Client: The target is a thioesterase domain-containing protein from Tautonia: MERPEAPTPPTPGVPADVSDGGFWELLGMVPLPPARPGGPGRVSLRVGEQHLRSLGLMHGGVAAAMLDSFMGRAAFTGSPAGHHLVTVQLNVHFIRPARVGDTLIADGEIQHNGRRSAVVRSELRTDRGALIATGSGTFMHLPTGDGSVGPDRSGGGGSR

The starting minibinder is: HRYTEEEGEADAAEVMSYMSAEARHAARAMGDPENLEISISHRVHDDGTVTVNLVIRRRPLPQ

A model of the two together, with the target as the first chain:
């Protein structure tokens, strides 16, 4: 019996960020360079049949994943070494459905990226400019493993 | 194309499932899950747009 290190396939709707490369590959999300110097990296996706629910409309979960992935990637640029990012607030606002053949781009701006938290706003648009959805998120930068303030039982993630 | 009410509710349900997974990840990373308040809510608006929101915060400290 081999012991594959590959993760079990993610449950639909389970959030992922750039650090979960399997989810990005499953959905077909591709990083793009910033739209302007110094800006956050973007996320793109070409809508295909695999993204659709009934009536030829893209699943809302795909839009949410794109927005969350963009915002998490943007927020992660402010994470100190040995830290990871946790979403603690996420808002998604759907404006118009996407369809097969659309190329979608998630972009936006970091509103705050401090020592402990980041706030990011995003938009999901077709490459022709049509607004599909908007999002906002608040993220925390947490130490990997043990972020607690020196208790001997440390909140260490491995024991939880 | 405008969202029908049924389409809006379906998309909201998918996003709420996504946000539930985010909440589980956050609870594990933050520790002490009994002291976290988790709220997921949605609204389908009169113009056919849909909002879904997740908030995770620590419970207020005792006095």
């Amino acid at each position: 019996m081999e012991r594959p290190e590959a993760p079990t396939p993610p449950t639909p709707g389970v959030p992922a960020d750039v650090s979960d490369g399997g989810f990005w590959e499953l959905l077909g999300m591709v990083p793009l360079p910033p739209a302007r110097p110094g800006g956050p990296g973007r996320v793109s996706l070409r809508v295909g049949e695999q993204h659709l629910r009934s009536l030829g409309l893209m699943h809302g979960g795909v839009a949410a994943a794109m927005l969350d992935s963009f915002m998490g990637r943007a927020a992660f640029t402010g994470s100190p070494a040995g830290h990871h990012l946790v979403t603690v607030q996420l808002n998604v606002h759907f404006i118009r459905p996407a369809r097969v053949g659309d190329t979608l781009i998630a972009d936006g701006e970091i509103q705050h990226n401090g020592r402990r938290s980041a706030v990011v706003r995003s938009e999901l648009r077709t490459d022709r400019g049509a607004l599909i959805a908007t999002g906002s998120g608040t993220f925390m930068h947490l130490p990997t493993g043990d972020g607690s303030v020196g208790p001997d039982r440390s909140g260490g993630g491995g024991s939880r | 194309h405008r969202y029908t009410e049924e389409e809006g509710e379906a998309d909201a349900a998918e996003v709420m499932s996504y946000m539930s997974a985010e909440a589980r990840h956050a609870a594990r990373a933050m520790g002490d899950p009994e002291n976290l308040e988790i709220s997921i809510s949605h609204r389908v608006h009169d113009d056919g747009t849909v909002t879904v929101n997740l908030v995770i915060r620590r419970r207020p400290l005792p006095q």

Every gain, loss and neutral effect here, like every structure, is computed rather than measured.

What does the binder edit I56→F do?

Consultant: It ranks about the same, so the start remains the working design. Both residues, on the binder's second strand, pair backbones with target V88 and rest against it. The ring adds target T87 as the pose shifts, for no net gain.

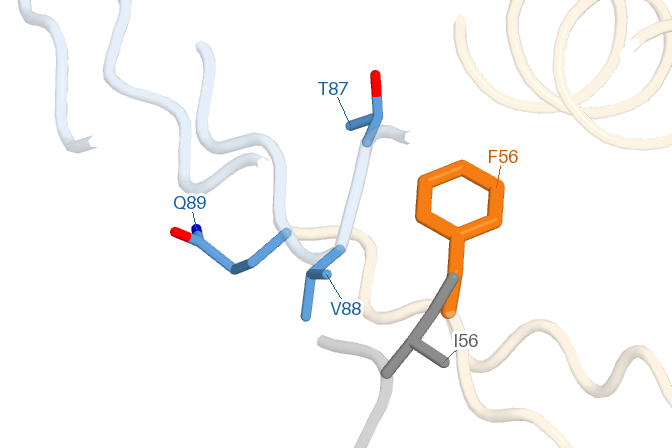
I56→F beside target T87, V88 and Q89, with the old side chain gray, the new orange and the target blue. Only one of the repeated predictions is pictured each time, with dashes for its possible hydrogen bonds; the description keeps to bonds found in a majority of the models.

Client: What about E22→W in the helix?

Consultant: It ranks lower. Tryptophan removes a negative charge near target D68 and touches target W24, A64, D68 and L90, but loses the hydrogen bond to target T87. Its bulk may disturb binder Y18, which loses packing.

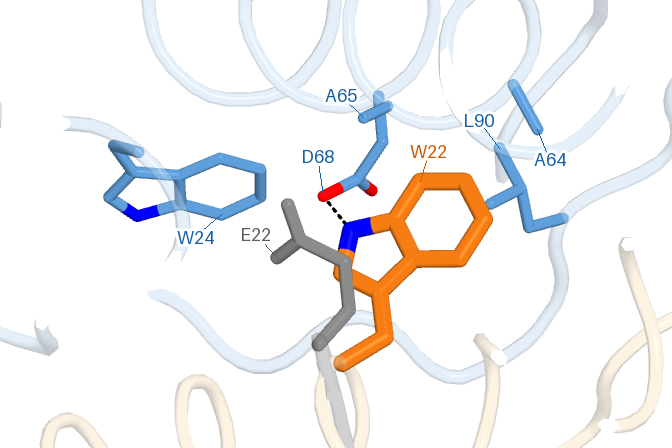
E22→W near target W24, D68 and L90, with the old binder overlaid on the new pose.

Client: And V15→S/Y18→S/E22→D/V55→S?

Consultant: Predicted binding is far weaker, with no reliable placement of the binder. Binder V15 and Y18 originally cover target residues including A64, L90 and F94. Small polar serines probably cannot replace that packing, though the four edits are not separated.

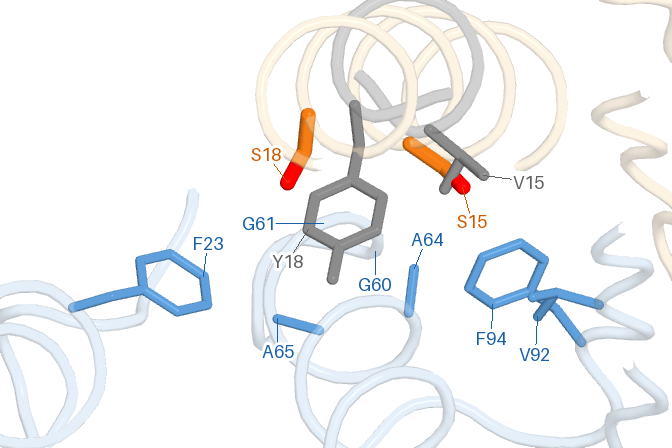
Y18→S and V15→S with target A64, A65, V92 and F94.

Client: How does Y18→L/T49→S fare?

Consultant: This candidate comes out behind in the prediction. Leucine touches target A64, giving up tyrosine's wider packing and hydrogen bond to target D68. On the strand, serine scarcely reaches target I95, which threonine rests against. Either loss could matter.

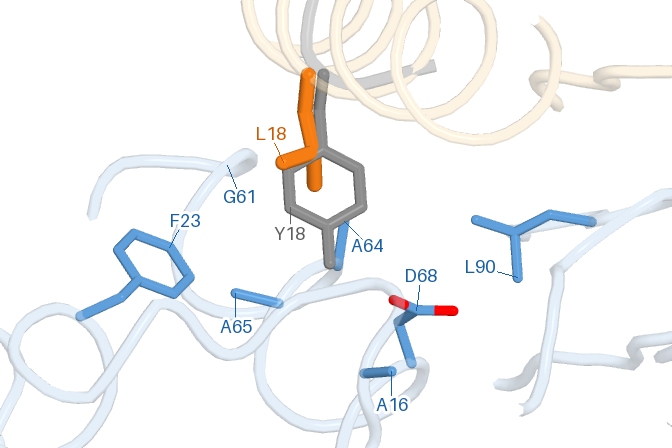
Y18→L among target A64, A65, D68 and L90.

Client: What happens with I56→M?

Consultant: The predicted effect is negative. The pose moves, packing against target V88 disappears, and the backbone bond switches to target Q89. Flexible methionine may seat the strand less well than isoleucine or phenylalanine.

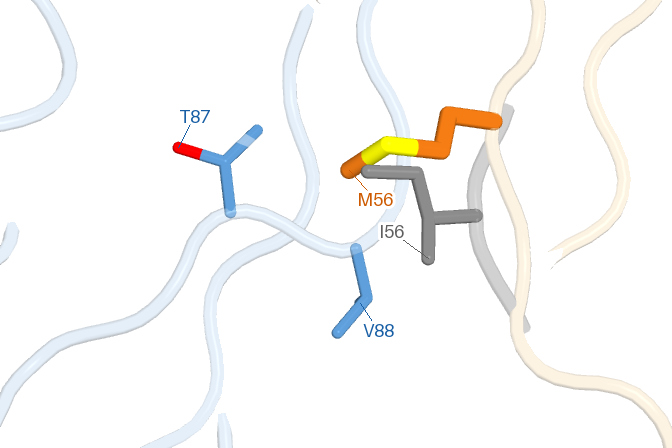
I56→M beside target T87 and V88, with the old binder overlaid on the new pose.

Client: And E7→A/M19→I?

Consultant: It ranks far lower, and its pose is uncertain. In the working design's helix, E7 meets target R53, L55 and L57, while M19 touches target L90. Either edit could remove an anchor.

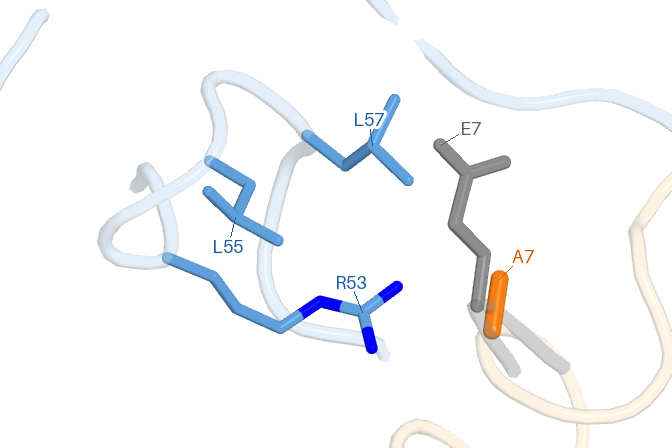
E7→A with target R53, L55 and L57.

Client: What about P33→N?

Consultant: The predicted effect is neutral. Neither residue in this binder loop makes lasting contact with the target.

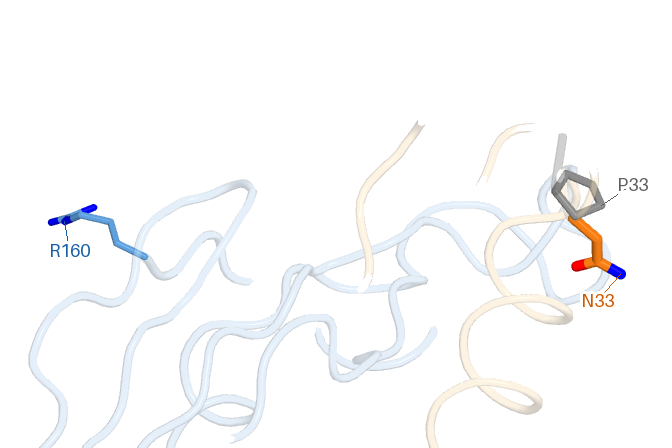
P33→N with target R160.

Client: How about E14→V/T51→M?

Consultant: That is computed to be strongly unfavorable. Binder E14 hydrogen-bonds to target H59 and the backbone of G60 and G61, which valine's side chain cannot do. Methionine trades a hydrogen bond to target H93 for packing against it and N91. Both polar losses may contribute.

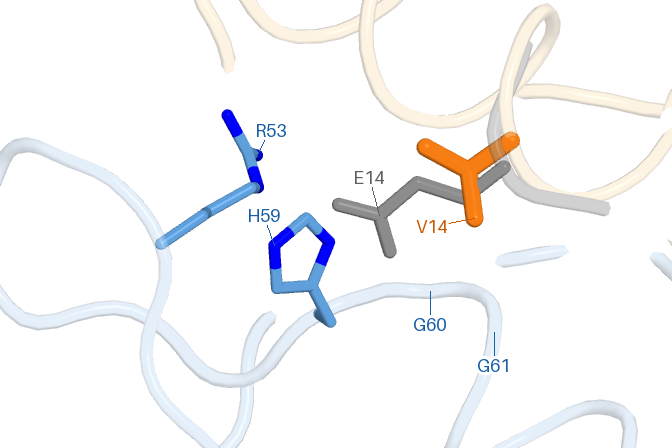
E14→V near target H59, G60 and G61.

Client: And E7→K/A29→N/H45→M/L54→Y?

Consultant: The candidate ranks lower. Binder N29 gains a hydrogen bond to target H84, M45 stays peripheral, and Y54 retains target L90. Lysine's hydrogen bond moves from target R53 to M58, and binder D11 loses its salt bridge to R53. Added positive charge may be unwelcome there.

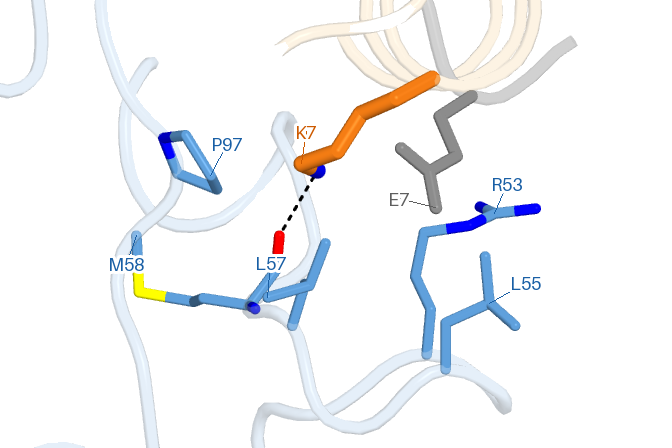
E7→K among target R53, L57, M58 and P97.

Client: What does E14→K do alone?

Consultant: Predicted binding is weaker. Lysine still touches target H59 but loses glutamate's hydrogen bonds. Target G60 and G61 begin a helix, where exposed backbone NH groups generally suit a negative side chain.

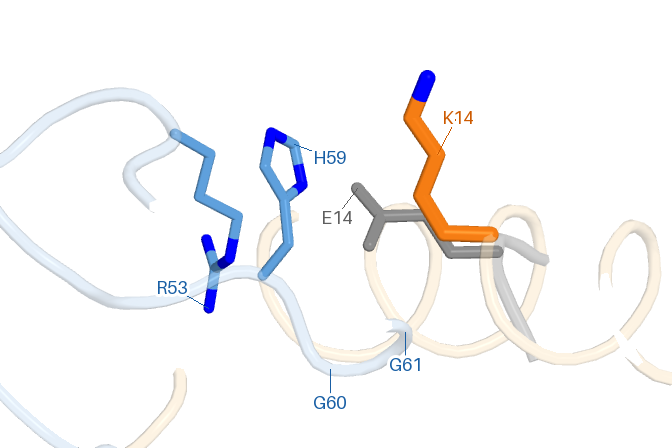
E14→K near target R53, H59, G60 and G61.

Client: And E14→Q/A26→F?

Consultant: It comes out behind in the prediction. Glutamine keeps the bond to target H59 but not those to the glycines, while phenylalanine adds packing against target T87. This fits a preference for glutamate, although the paired edit clouds the comparison.

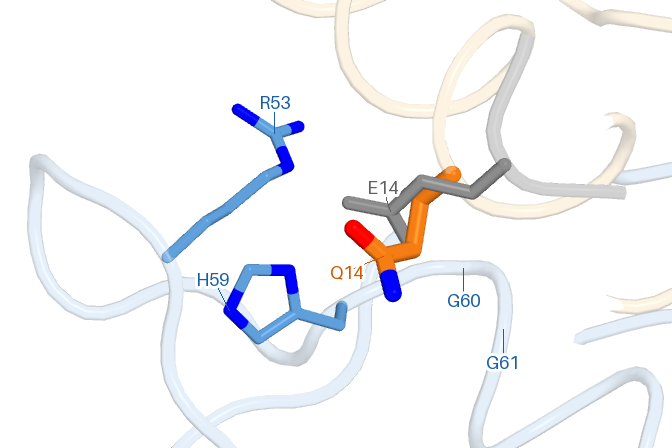
E14→Q beside target H59, G60 and G61.

Client: What about L54→I?

Consultant: Its rank is essentially unchanged. Backbone pairing with target L90 survives, while side-chain packing there fades. New helix contacts with target V86, T87 and F94 may compensate.

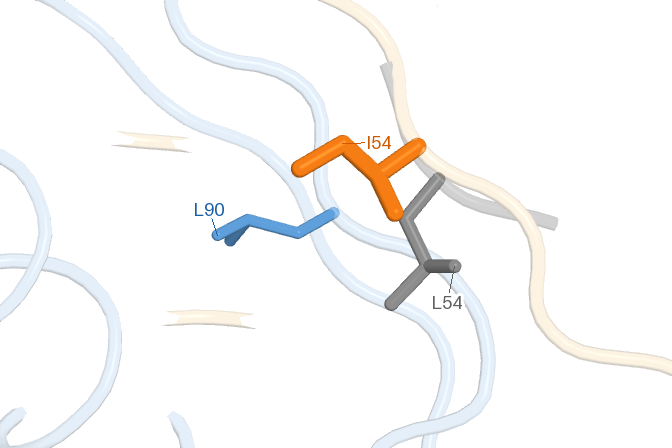
L54→I beside target L90.

Client: How does A26→E fare?

Consultant: It ranks far higher and becomes the working design. Alanine only grazes target V86, whereas the longer glutamate lies against it. The pose shifts, bringing binder M19 against target D68 and T87, and binder D11 against target F94. The helix may sit better, but E26 forms no salt bridge, and the contacts do not fully explain so large a gain.

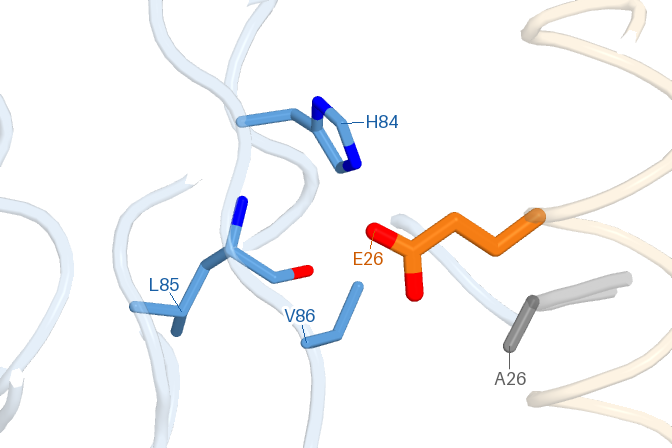
A26→E near target H84, L85 and V86, with the old binder overlaid on the new pose.

Client: On that background, what about D11→L/P33→I/I56→F/R58→W?

Consultant: The predicted effect is positive, and all four edits carry forward. Binder W58 keeps arginine's contact with target V86 and adds a hydrogen bond to the backbone of target T87, while binder F56 adds packing against target V88. Binder L11 gives up a bond to target G60 but offers target F94 a nonpolar partner, and binder I33 makes no lasting contact. Better hydrophobic coverage may help, but the pose shifts and no single edit can take credit.

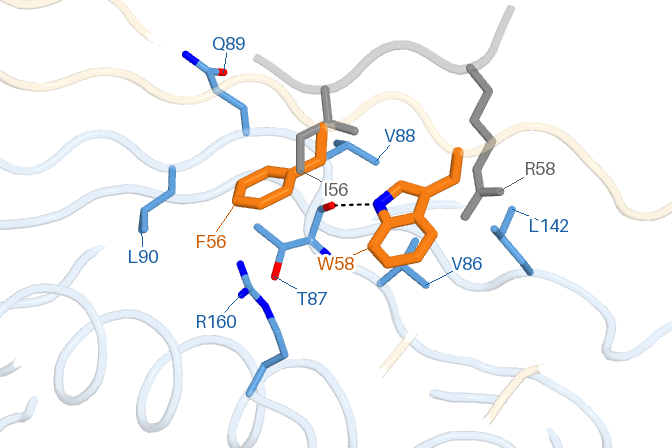
I56→F and R58→W along target V86, T87 and V88.

Client: And N53→T/P60→R?

Consultant: Predicted binding is stronger, so both join the working design. Threonine keeps the hydrogen bond to target N91 and swaps the one to target Q89 for packing. Unlike proline, arginine reaches target L142 and bonds to the backbone of P143. Both new residues also generally suit strands better, which may contribute.

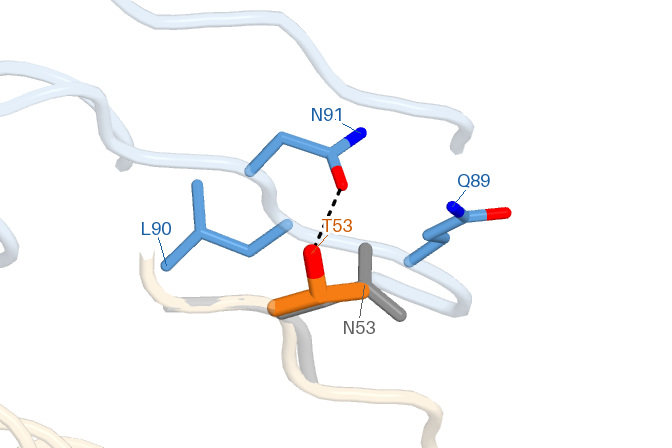
N53→T beside target Q89, L90 and N91.

Client: What does R60→L do?

Consultant: It ranks about level, so arginine stays. Leucine loses the bond to target P143 and only brushes target L142, suggesting that those arginine contacts are dispensable.

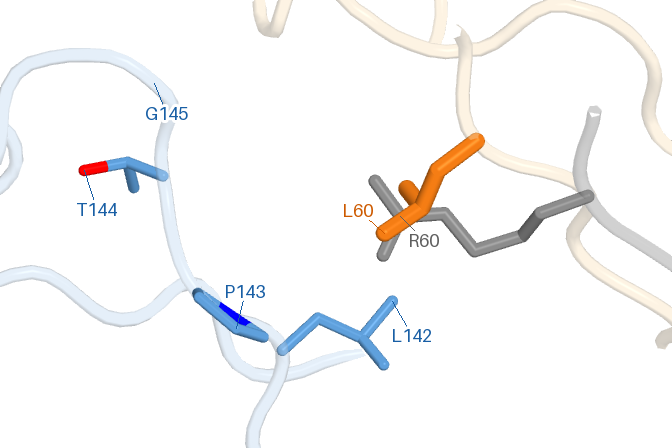
R60→L near target L142 and P143.

Client: How about H1→A/V50→N/V52→T/F56→V?

Consultant: This is computed to be very unfavorable. The edited strand residues keep their backbone bonds, but the pose shifts: threonine loses target F94, valine loses packing against target T87 and V88, and alanine loses target P97. Asparagine does touch target F94, though it is a polar partner for that ring. Backbone pairing alone appears insufficient.

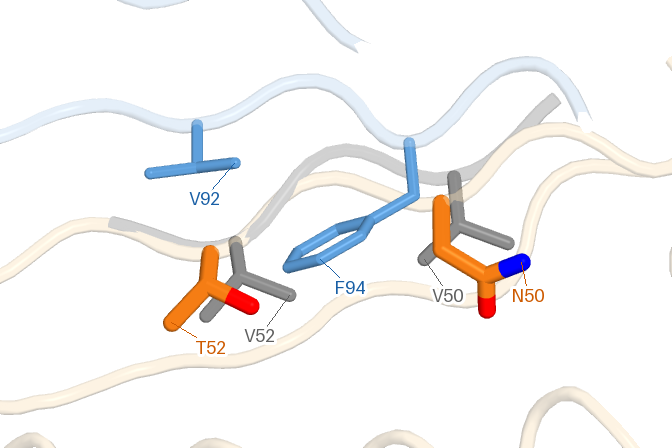
V52→T and V50→N beside target V92 and F94.

Client: And Y3→M/Y18→L/E22→I/A29→E?

Consultant: Predicted binding is about the same, and none is kept. Methionine loses packing against target F94 and R96, leucine retains most of tyrosine's contacts, and the new glutamate merely skims target S19. Isoleucine keeps target F23 while removing the charge near target D68. Gains and losses may cancel.

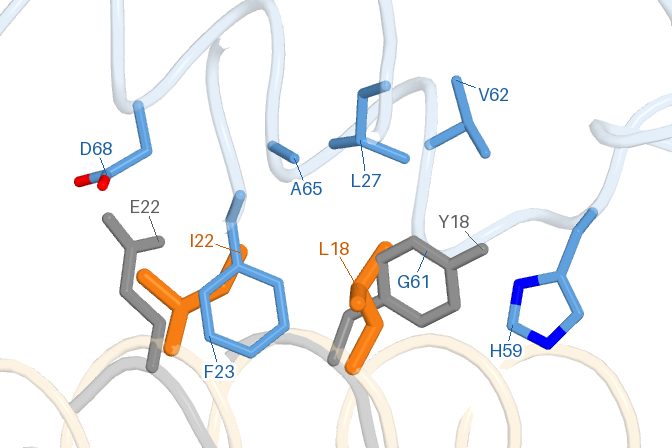
Y18→L and E22→I among target F23, L27, V62 and D68.

Client: What about just Y18→L/E22→I?

Consultant: Again the predicted effect is neutral. Leucine covers less than tyrosine but retains target L27 and G61, and isoleucine still meets target F23. The working design's Y18 no longer bonds to target D68, which may make it easier to replace.

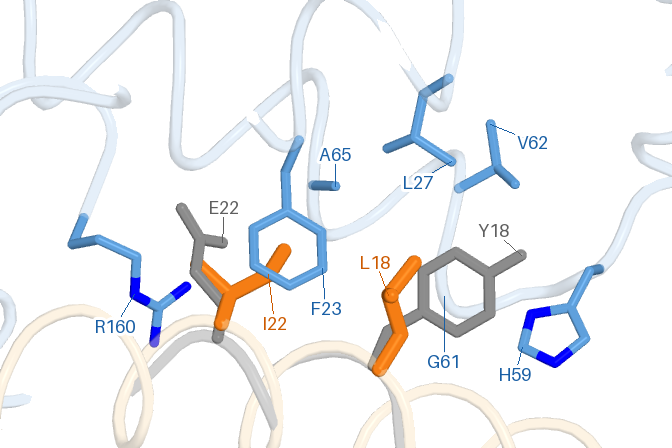
Y18→L and E22→I near target F23, L27 and G61.

Client: Which design is best overall?

Consultant: The one carrying D11→L/A26→E/P33→I/N53→T/I56→F/R58→W/P60→R. It ranks far higher than the start, with a confidently modelled interface: HRYTEEEGEALAAEVMSYMSAEARHEARAMGDIENLEISISHRVHDDGTVTVTLVFRWRRLPQ

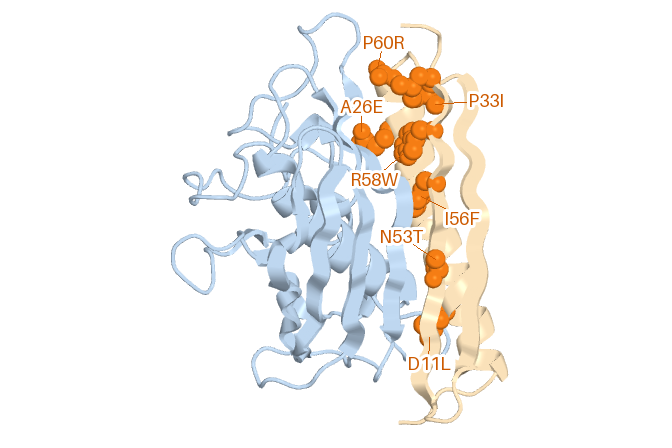
The final complex, with the target pale blue, the binder pale orange and side chains that differ from the start as orange spheres.

Client: What does this target want from a binder?

Consultant: The predictions favor a binder strand whose positions 50, 52, 54 and 56 pair with the backbone of target F94, V92, L90 and V88. They favor hydrophobic side chains along it: valines at 50 and 52, leucine or isoleucine at 54, and phenylalanine or isoleucine at 56. Binder T53 and W58 add packing and hydrogen bonds, though their support comes only from combined edits.

On the binder helix, they favor glutamate at 14 beside target R53, H59 and G60, glutamate at 26, and nonpolar residues at 11, 15 and 19 over target F94, A64 and L90. In the best design, binder positions 18, 22 and 60 tolerate aliphatic replacements.

They disfavor lysine at 14, tryptophan at 22 and methionine at 56, each tried alone on the start. Combined edits also warn against otherwise replacing binder E14, or making the packing residues small or polar, even when the backbone pairing survives.